Shaping an antibody Fv against a DUF3303 protein

The target was a DUF3303 domain-containing protein from Synechococcus, with this sequence: MHHYQLNWNFASQEDSWAAGVAFADYIRSGSPADRFDGFEVKYRVCDPQGGWGTAIVCADHISKVWQHTAPWIKHFKVQIEINPVMSDDEFVANQEAVYAAAG

The starting binder was an antibody Fv: VH: EVKLLESGPGLVQPSQTLSLTCTVSGFSLSEYRVSWVRQPPGKGLEWIAAIFAIELKVYNSALKSRLSINRDTSKSQVFLKMNSLQTEDTAIYFCTRYGRKTFRYYWGPGTMVTVSS VL: DIQMTQSPPSLSASLGDKVTITCQASQDVEKYFAWYQQKPGKAPRQLIRYADELLLGTPSRFSGSGSGRDFSFSISNVASEDIASYYCLQFYSGWTFGAGTKLEIK

A model of the two together, with the target as the first chain:
Amino acid sequence: MHHYQLNWNFASQEDSWAAGVAFADYIRSGSPADRFDGFEVKYRVCDPQGGWGTAIVCADHISKVWQHTAPWIKHFKVQIEINPVMSDDEFVANQEAVYAAAG
Amino acid sequence: EVKLLESGPGLVQPSQTLSLTCTVSGFSLSEYRVSWVRQPPGKGLEWIAAIFAIELKVYNSALKSRLSINRDTSKSQVFLKMNSLQTEDTAIYFCTRYGRKTFRYYWGPGTMVTVSS
Amino acid sequence: DIQMTQSPPSLSASLGDKVTITCQASQDVEKYFAWYQQKPGKAPRQLIRYADELLLGTPSRFSGSGSGRDFSFSISNVASEDIASYYCLQFYSGWTFGAGTKLEIK
């Protein structure tokens, strides 16, 4: 499983409100696309007034992150930045390999 | 005023494909999911499928291989198809939407589907 | 798939009784859990959301509790208008109703 940071934003308050109705309905249903084979949303927060949000997700391949985000991009005017990131454990594990290669 | 109205064939034969339509008014399918629930005579409720505003489709896993949910947002219609009908598929079929202001679901009146020879 | 085991399948109560219905989920559903009432010949109506939150218009004699896997629903001071079937629902992953509990007045 790999970690990704999602950062999304809307160009306008109107765009944010339009998506917000659907998002609230999605959350009330139990957020069924937040968990599927090879994918999980770990944490999610948003600033509705500022029209943005951020999340940490885990996936076994980046295609699962696209599978999660694409329906929102298709149906709403939202821009989503996807950044690969490391957990504390992943960072520590890689430090030993990096130090060995360097020297 | 939010309304949902189911329509379907009534009587169908085993092995045929069921086609149901939920016609909605008072809201946009781009804002709310619509779900299908059925109730066999004298038995409990069984959730079948939903289609979300983002066109995410979720199915009851026991029925998934026989189900297809679709929509036409411009016609305010949601469609449910069920292949390979069996007599145990006899039920009243409802479509529903969550009522944001009341925190309860709006339900259509249901449409009876009888699967028999 | 999440299974819901609802008990009892039926209840007989006298007016003024307290009754309790339970549901057990086959896995942790947190608080993504609801209780429904269905009167004969009518569509189901949601009474309680998120396991313990009474919806507007739900009489205060109804209550819900629980989280995770074990949930209960109670009616204190049962009235004749409470004659109905009651269903639990999990919505953590998909939707699964319990088999239902039919409440009758003796």

The site comprised a helical stretch of the target from Val21 to Ser29, the loop after it, and a second helical patch from Pro71 to Phe76. At the outset, heavy-chain Arg33 formed a salt bridge with target Asp25, and the heavy-chain CDR-H2 loop reached both the target loop and the second patch. Target Arg28 lay against heavy-chain Tyr98 and near the like charge of light-chain Arg49. Residues are numbered sequentially along each chain, without an antibody numbering scheme. All structures and binding outcomes here are computer predictions, and none was measured.

In step 1, heavy-chain Phe103Asp was predicted to be beneficial and became the running best. The phenylalanine, in CDR-H3, had only grazed target Arg28, whereas the aspartate formed a salt bridge with it. Light-chain Phe91 also gained contact with target Gly30. A small polar side chain probably suited the surroundings of the arginine better than an underused aromatic ring.

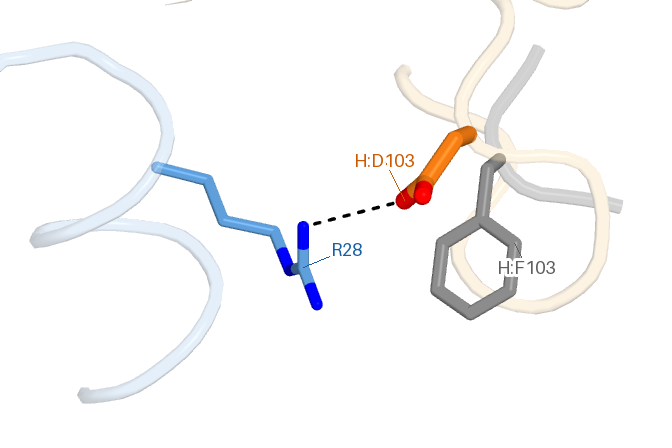
Heavy-chain Phe103Asp beside target Arg28, with the old side chain in gray, the new one in orange and the target in blue. Only one of the repeated predictions is pictured each time, with dashes for its possible hydrogen bonds; the text goes by what most predictions agree on, which may be fewer bonds.

Step 2 tried heavy-chain Ile54Asp, which was predicted to be deleterious and was dropped. In CDR-H2, the isoleucine had rested against target Pro71, Trp72, His75 and Phe76. The aspartate made hydrogen bonds to Trp72 and, through its backbone, to His75, but it lost Phe76. This cluster of rings apparently favored nonpolar coverage over polar bonding.

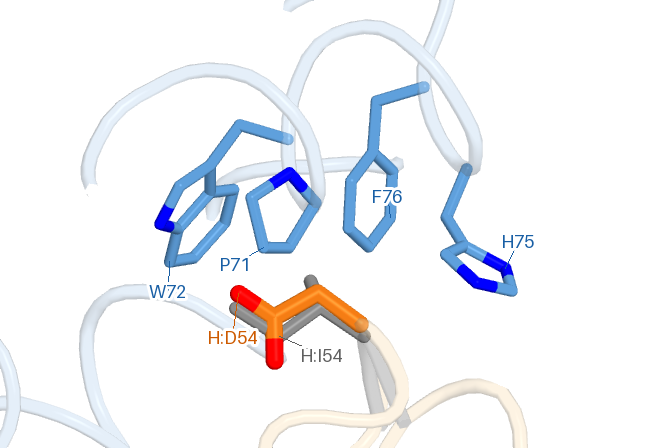
Heavy-chain Ile54Asp with target Pro71, Trp72, His75 and Phe76.

Step 3 combined heavy-chain Val34Met and Arg100Ile, a pair predicted to be beneficial, and both were carried forward. Neither original residue had a lasting contact with the target, nor did the methionine. The CDR-H3 isoleucine, however, settled against target Ala24 and Arg28. Heavy-chain Lys101 took over contact with target Val21 from heavy-chain Glu31 and Tyr32, and light-chain Tyr50 met target Arg28. Replacing a positive charge with a nonpolar group near that arginine plausibly helped, although the two substitutions were never separated.

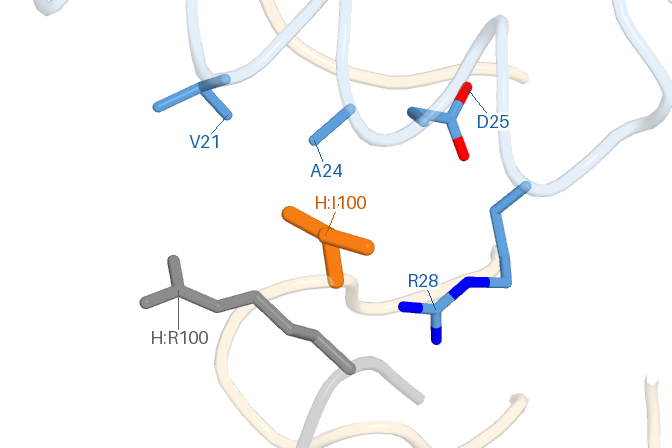
Heavy-chain Arg100Ile with target Val21, Ala24, Asp25 and Arg28.

Heavy-chain Tyr105Asp and light-chain Tyr92Lys, made together in step 4, were predicted to be strongly deleterious and were discarded. Heavy-chain position 105 stayed clear of the target with either residue. The CDR-L3 tyrosine had leaned on target Arg35 and made a backbone hydrogen bond to it, and the lysine left only a positive charge near that arginine. Repulsion may have contributed, as may the loosened packing of heavy-chain Arg33. A new salt bridge from light-chain Glu53 to target Arg28 did not compensate.

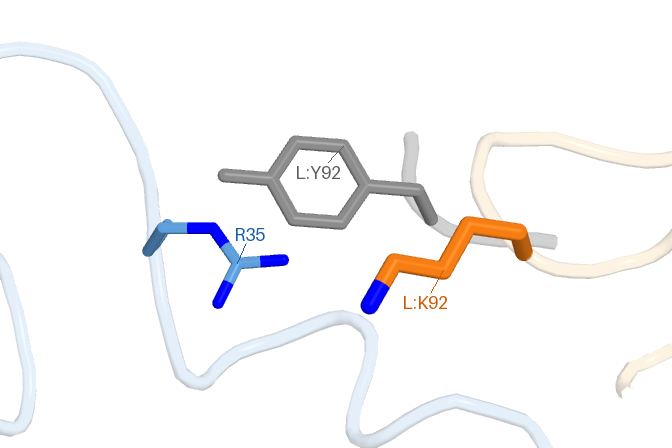
Light-chain Tyr92Lys with target Arg35.

For step 5, heavy-chain Asp103Asn with light-chain Asp52Ser, the prediction was neutral, so the running best stood. The asparagine gave up the salt bridge and only brushed target Arg28, while light-chain position 52 had no stable contact before or after. Heavy-chain Tyr98 moved from target Arg28 to Asp25, and light-chain Tyr32 picked up the arginine. The salt bridge thus seemed dispensable in this combination, and the gain in step 1 may have owed something to removing the phenylalanine.

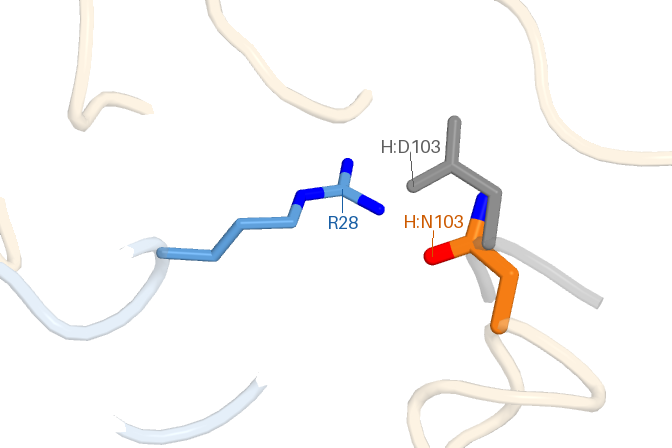
Heavy-chain Asp103Asn with target Arg28.

Step 6 introduced heavy-chain Phe52Lys and Ala53Phe, which were predicted to be severely deleterious and were not kept. The original phenylalanine had nestled against target Tyr26, Ser29 and Pro32, and the alanine had made a backbone hydrogen bond to target His75. The variant could not be placed reliably on the target, so its contacts were unknown. Exchanging a well-packed ring for a charge could have been responsible, as could adding bulk next door.

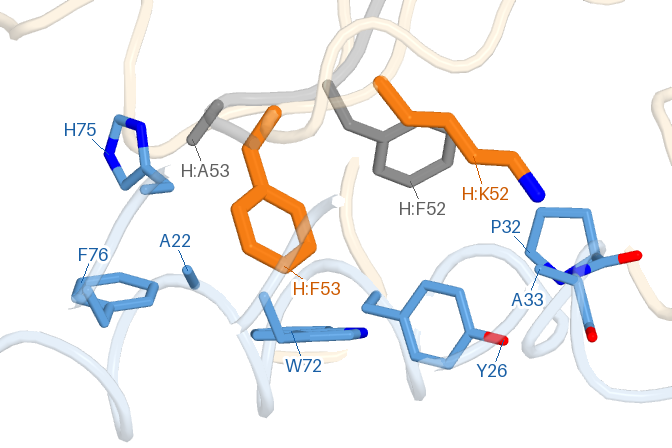
Heavy-chain Phe52Lys and Ala53Phe laid onto the earlier design's pose, with target Ala22, Tyr26, Pro32, Ala33, Trp72, His75 and Phe76.

In step 7, light-chain Trp95Phe was predicted to be deleterious and was set aside. Both rings made only glancing contact with target Ser29, so the direct contacts did not explain the result. Heavy-chain Arg33 and Tyr98 both rearranged their contacts, which suggested that this CDR-L3 tryptophan might have helped support the neighboring loops.

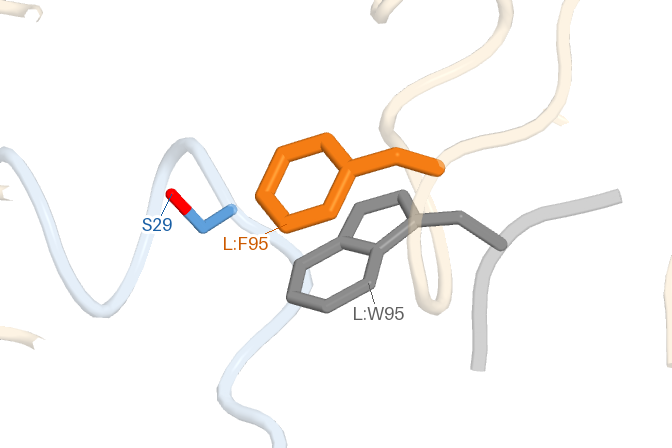
Light-chain Trp95Phe with target Ser29.

Step 8 paired heavy-chain Phe52Ile with Tyr98Thr; the prediction was strongly deleterious, and neither was retained. The phenylalanine had covered target Tyr26, Ser29 and Pro32, while the tyrosine had packed against target Arg28 and hydrogen-bonded to it. No dependable binding arrangement emerged for the variant. Smaller, branched side chains probably could not replace these broad rings, though the cost could not be divided between them.

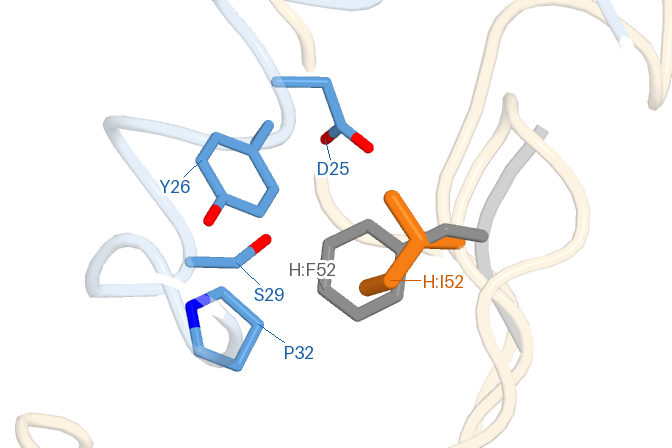
Heavy-chain Phe52Ile with target Asp25, Tyr26, Ser29 and Pro32.

Heavy-chain Tyr98Leu and light-chain Trp95Arg came together in step 9, were predicted to be highly deleterious and were rejected. The leucine lost the tyrosine's hold on target Arg28 and found no lasting replacement. The new arginine, like the tryptophan, merely skimmed target Ser29. Either substitution could have mattered, since one removed direct contact and the other put a charge in place of a possibly structural ring.

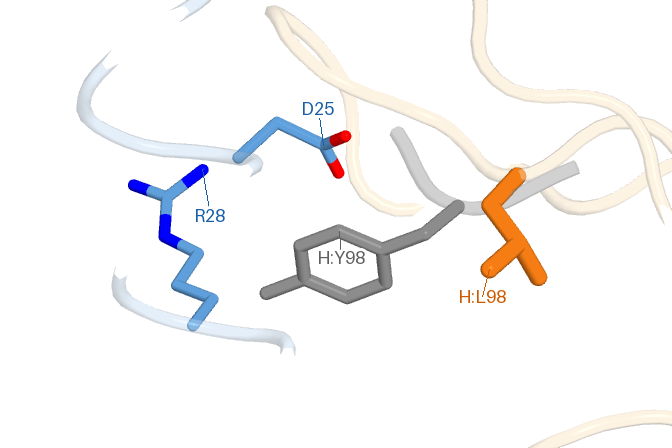
Heavy-chain Tyr98Leu with target Asp25 and Arg28.

Step 10 tested heavy-chain Ile54Leu with light-chain Tyr50Trp, a combination predicted to be deleterious and not adopted. The leucine kept target Pro71, Trp72 and His75 but, like the earlier aspartate, missed Phe76. Heavy-chain Ala53 also lost its backbone hydrogen bond to target His75. In CDR-L2, the tryptophan only grazed target Ile27 and Arg28, where the tyrosine had packed against the arginine. Shape therefore seemed to matter alongside hydrophobicity, with neither substitution isolated.

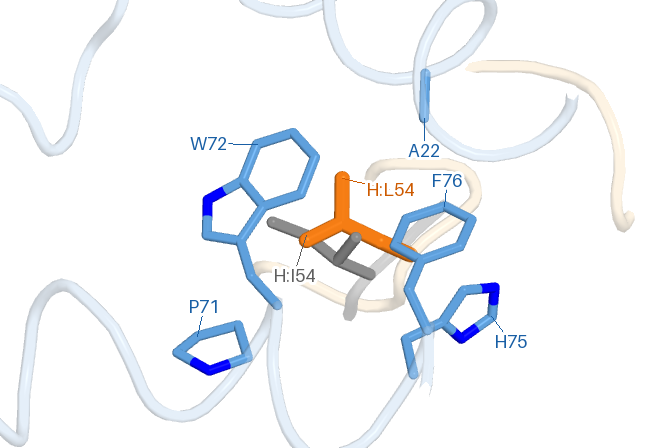
Heavy-chain Ile54Leu with target Ala22, Pro71, Trp72, His75 and Phe76.

In step 11, heavy-chain Arg33Tyr and light-chain Tyr50Leu were predicted to be strongly deleterious, leaving the running best unchanged. The CDR-H1 tyrosine still lay against target Asp25 and Ser29 and made a backbone hydrogen bond to Asp25, but it could not reproduce the arginine's salt bridge. The leucine fell away from target Arg28. Losing the charge pair was a likely cause, although the lost light-chain packing could have added to it.

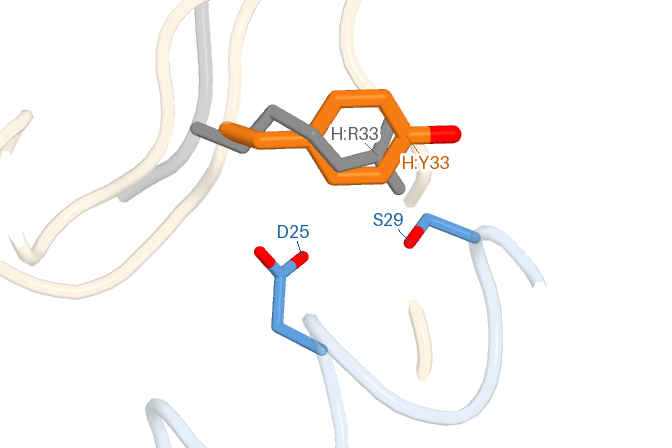
Heavy-chain Arg33Tyr with target Asp25 and Ser29.

Step 12 brought in light-chain Tyr32His and Phe91Glu, which were predicted to be beneficial and became part of the running best. In CDR-L1, the tyrosine had touched target Gly30, whereas the histidine packed against target Arg28. The glutamate gave up the phenylalanine's packing on target Ser29 and Gly30, and only brushed those residues and Arg28. Meanwhile heavy-chain Arg33 hydrogen-bonded to target Ser29, heavy-chain Phe52 reached target Asp25, and heavy-chain Tyr98 left target Arg28 for Asp25. The gain may have reflected this resettling or a more negative surface near the arginine, and it belonged to the pair.

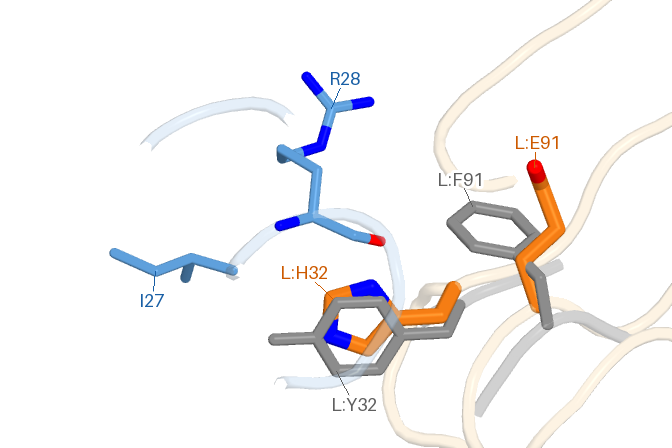
Light-chain Phe91Glu and Tyr32His with target Ile27 and Arg28, the old binder laid onto the new pose.

Heavy-chain Leu56Glu, the single substitution of step 13, was predicted to be severely deleterious and was discarded. The leucine had packed against target Tyr26 and Ala33, and the glutamate kept only Ala33. Target His75 also traded its hydrogen bonds with heavy-chain Ser30 and Ala53 for bonds with heavy-chain Ile54 and Glu55. A carboxylate, which is costly to remove from water, probably suited this largely nonpolar spot poorly.

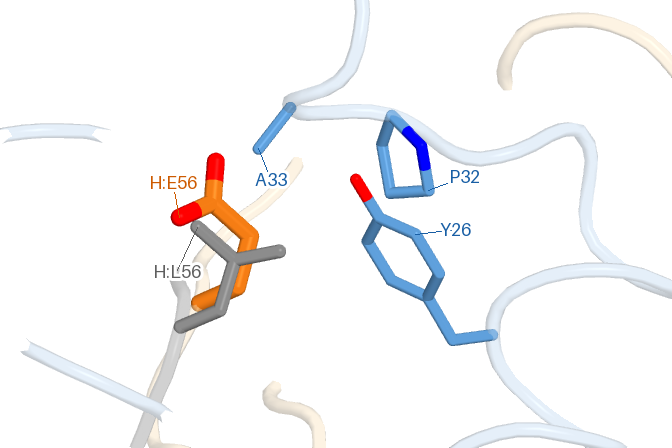
Heavy-chain Leu56Glu with target Tyr26, Pro32 and Ala33.

Step 14 combined light-chain Tyr50Arg and Tyr92His, was predicted to be neutral, and was not carried forward. By then both tyrosines were marginal, the first near target Arg28 and the second near target Ser29 and Gly30. The new arginine remained marginal, and the histidine made a backbone-to-backbone hydrogen bond with target Gly30. Such a bond needs no particular side chain, and in this pose the two positions appeared fairly tolerant.

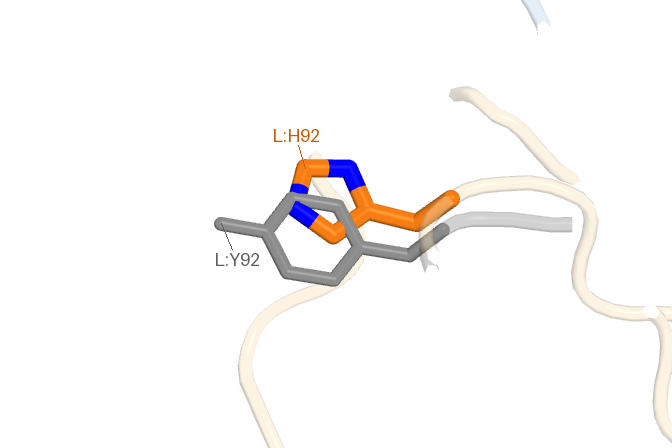
Light-chain Tyr92His, with no target residue close enough to be drawn.

In step 15, heavy-chain Arg33His was predicted to be strongly deleterious and was dropped. The arginine had formed a salt bridge with target Asp25 and a hydrogen bond to target Ser29, and without it the model found no convincing placement for the binder. Histidine is shorter and mostly uncharged at neutral pH. Together with step 11, this isolated substitution pointed to a need for a long, positive side chain.

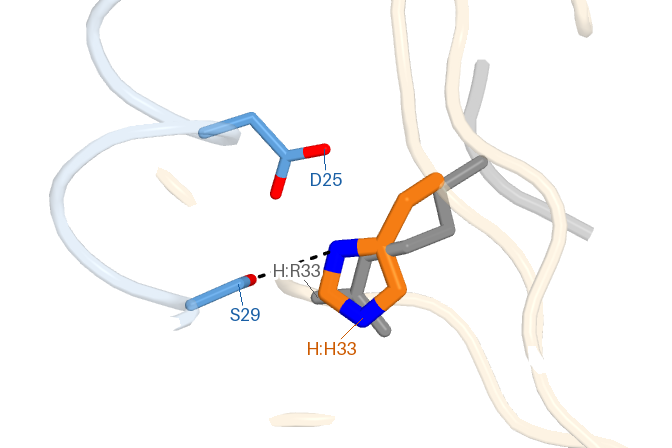
Heavy-chain Arg33His with target Asp25 and Ser29.

Heavy-chain Ala53Asp, in step 16, was predicted to be neutral and was not retained. The aspartate preserved the backbone hydrogen bond to target His75 and added contact with target Ala22. Light-chain Arg49 gained packing on target Arg28, while heavy-chain Phe52 lost target Tyr26. These gains and losses may have roughly cancelled.

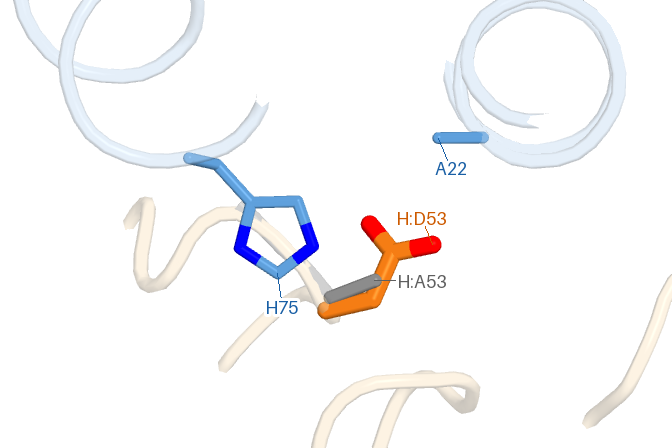
Heavy-chain Ala53Asp with target Ala22 and His75.

The best design overall was the one from step 12, carrying heavy-chain Val34Met, Arg100Ile and Phe103Asp and light-chain Tyr32His and Phe91Glu. It was predicted to bind far better than the start, with a confidently modelled interface.

Its sequence was: VH: EVKLLESGPGLVQPSQTLSLTCTVSGFSLSEYRMSWVRQPPGKGLEWIAAIFAIELKVYNSALKSRLSINRDTSKSQVFLKMNSLQTEDTAIYFCTRYGIKTDRYYWGPGTMVTVSS VL: DIQMTQSPPSLSASLGDKVTITCQASQDVEKHFAWYQQKPGKAPRQLIRYADELLLGTPSRFSGSGSGRDFSFSISNVASEDIASYYCLQEYSGWTFGAGTKLEIK

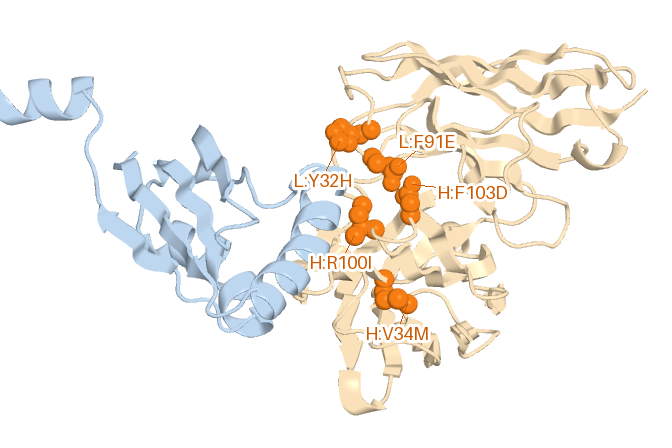
The whole final complex, with the target in pale blue, the binder in pale orange and the side chains that differ from the start as orange spheres.

The predictions favored an interface anchored by heavy-chain Arg33, whose long, positive side chain engaged target Asp25 and Ser29. In CDR-H2, they favored isoleucine at position 54 against target Pro71, Trp72, His75 and Phe76, and leucine at position 56 against target Tyr26 and Ala33. Heavy-chain Glu55 paired with target Lys74, though it was never varied. On evidence from paired substitutions, the predictions also favored aromatic rings at heavy-chain positions 52 and 98 and a nonpolar residue at heavy-chain position 100, along the helix bearing target Asp25. Light-chain Trp95 was worth keeping despite its modest direct contact.

Around target Arg28, the favored designs offered packing from heavy-chain Ile100 and light-chain His32, with a small polar residue at heavy-chain position 103, whose salt bridge was not among the final contacts. The changes to avoid, by these predictions, were removing the positive charge opposite target Asp25, shrinking the aromatic side chains named above, and putting acidic residues at heavy-chain positions 54 and 56.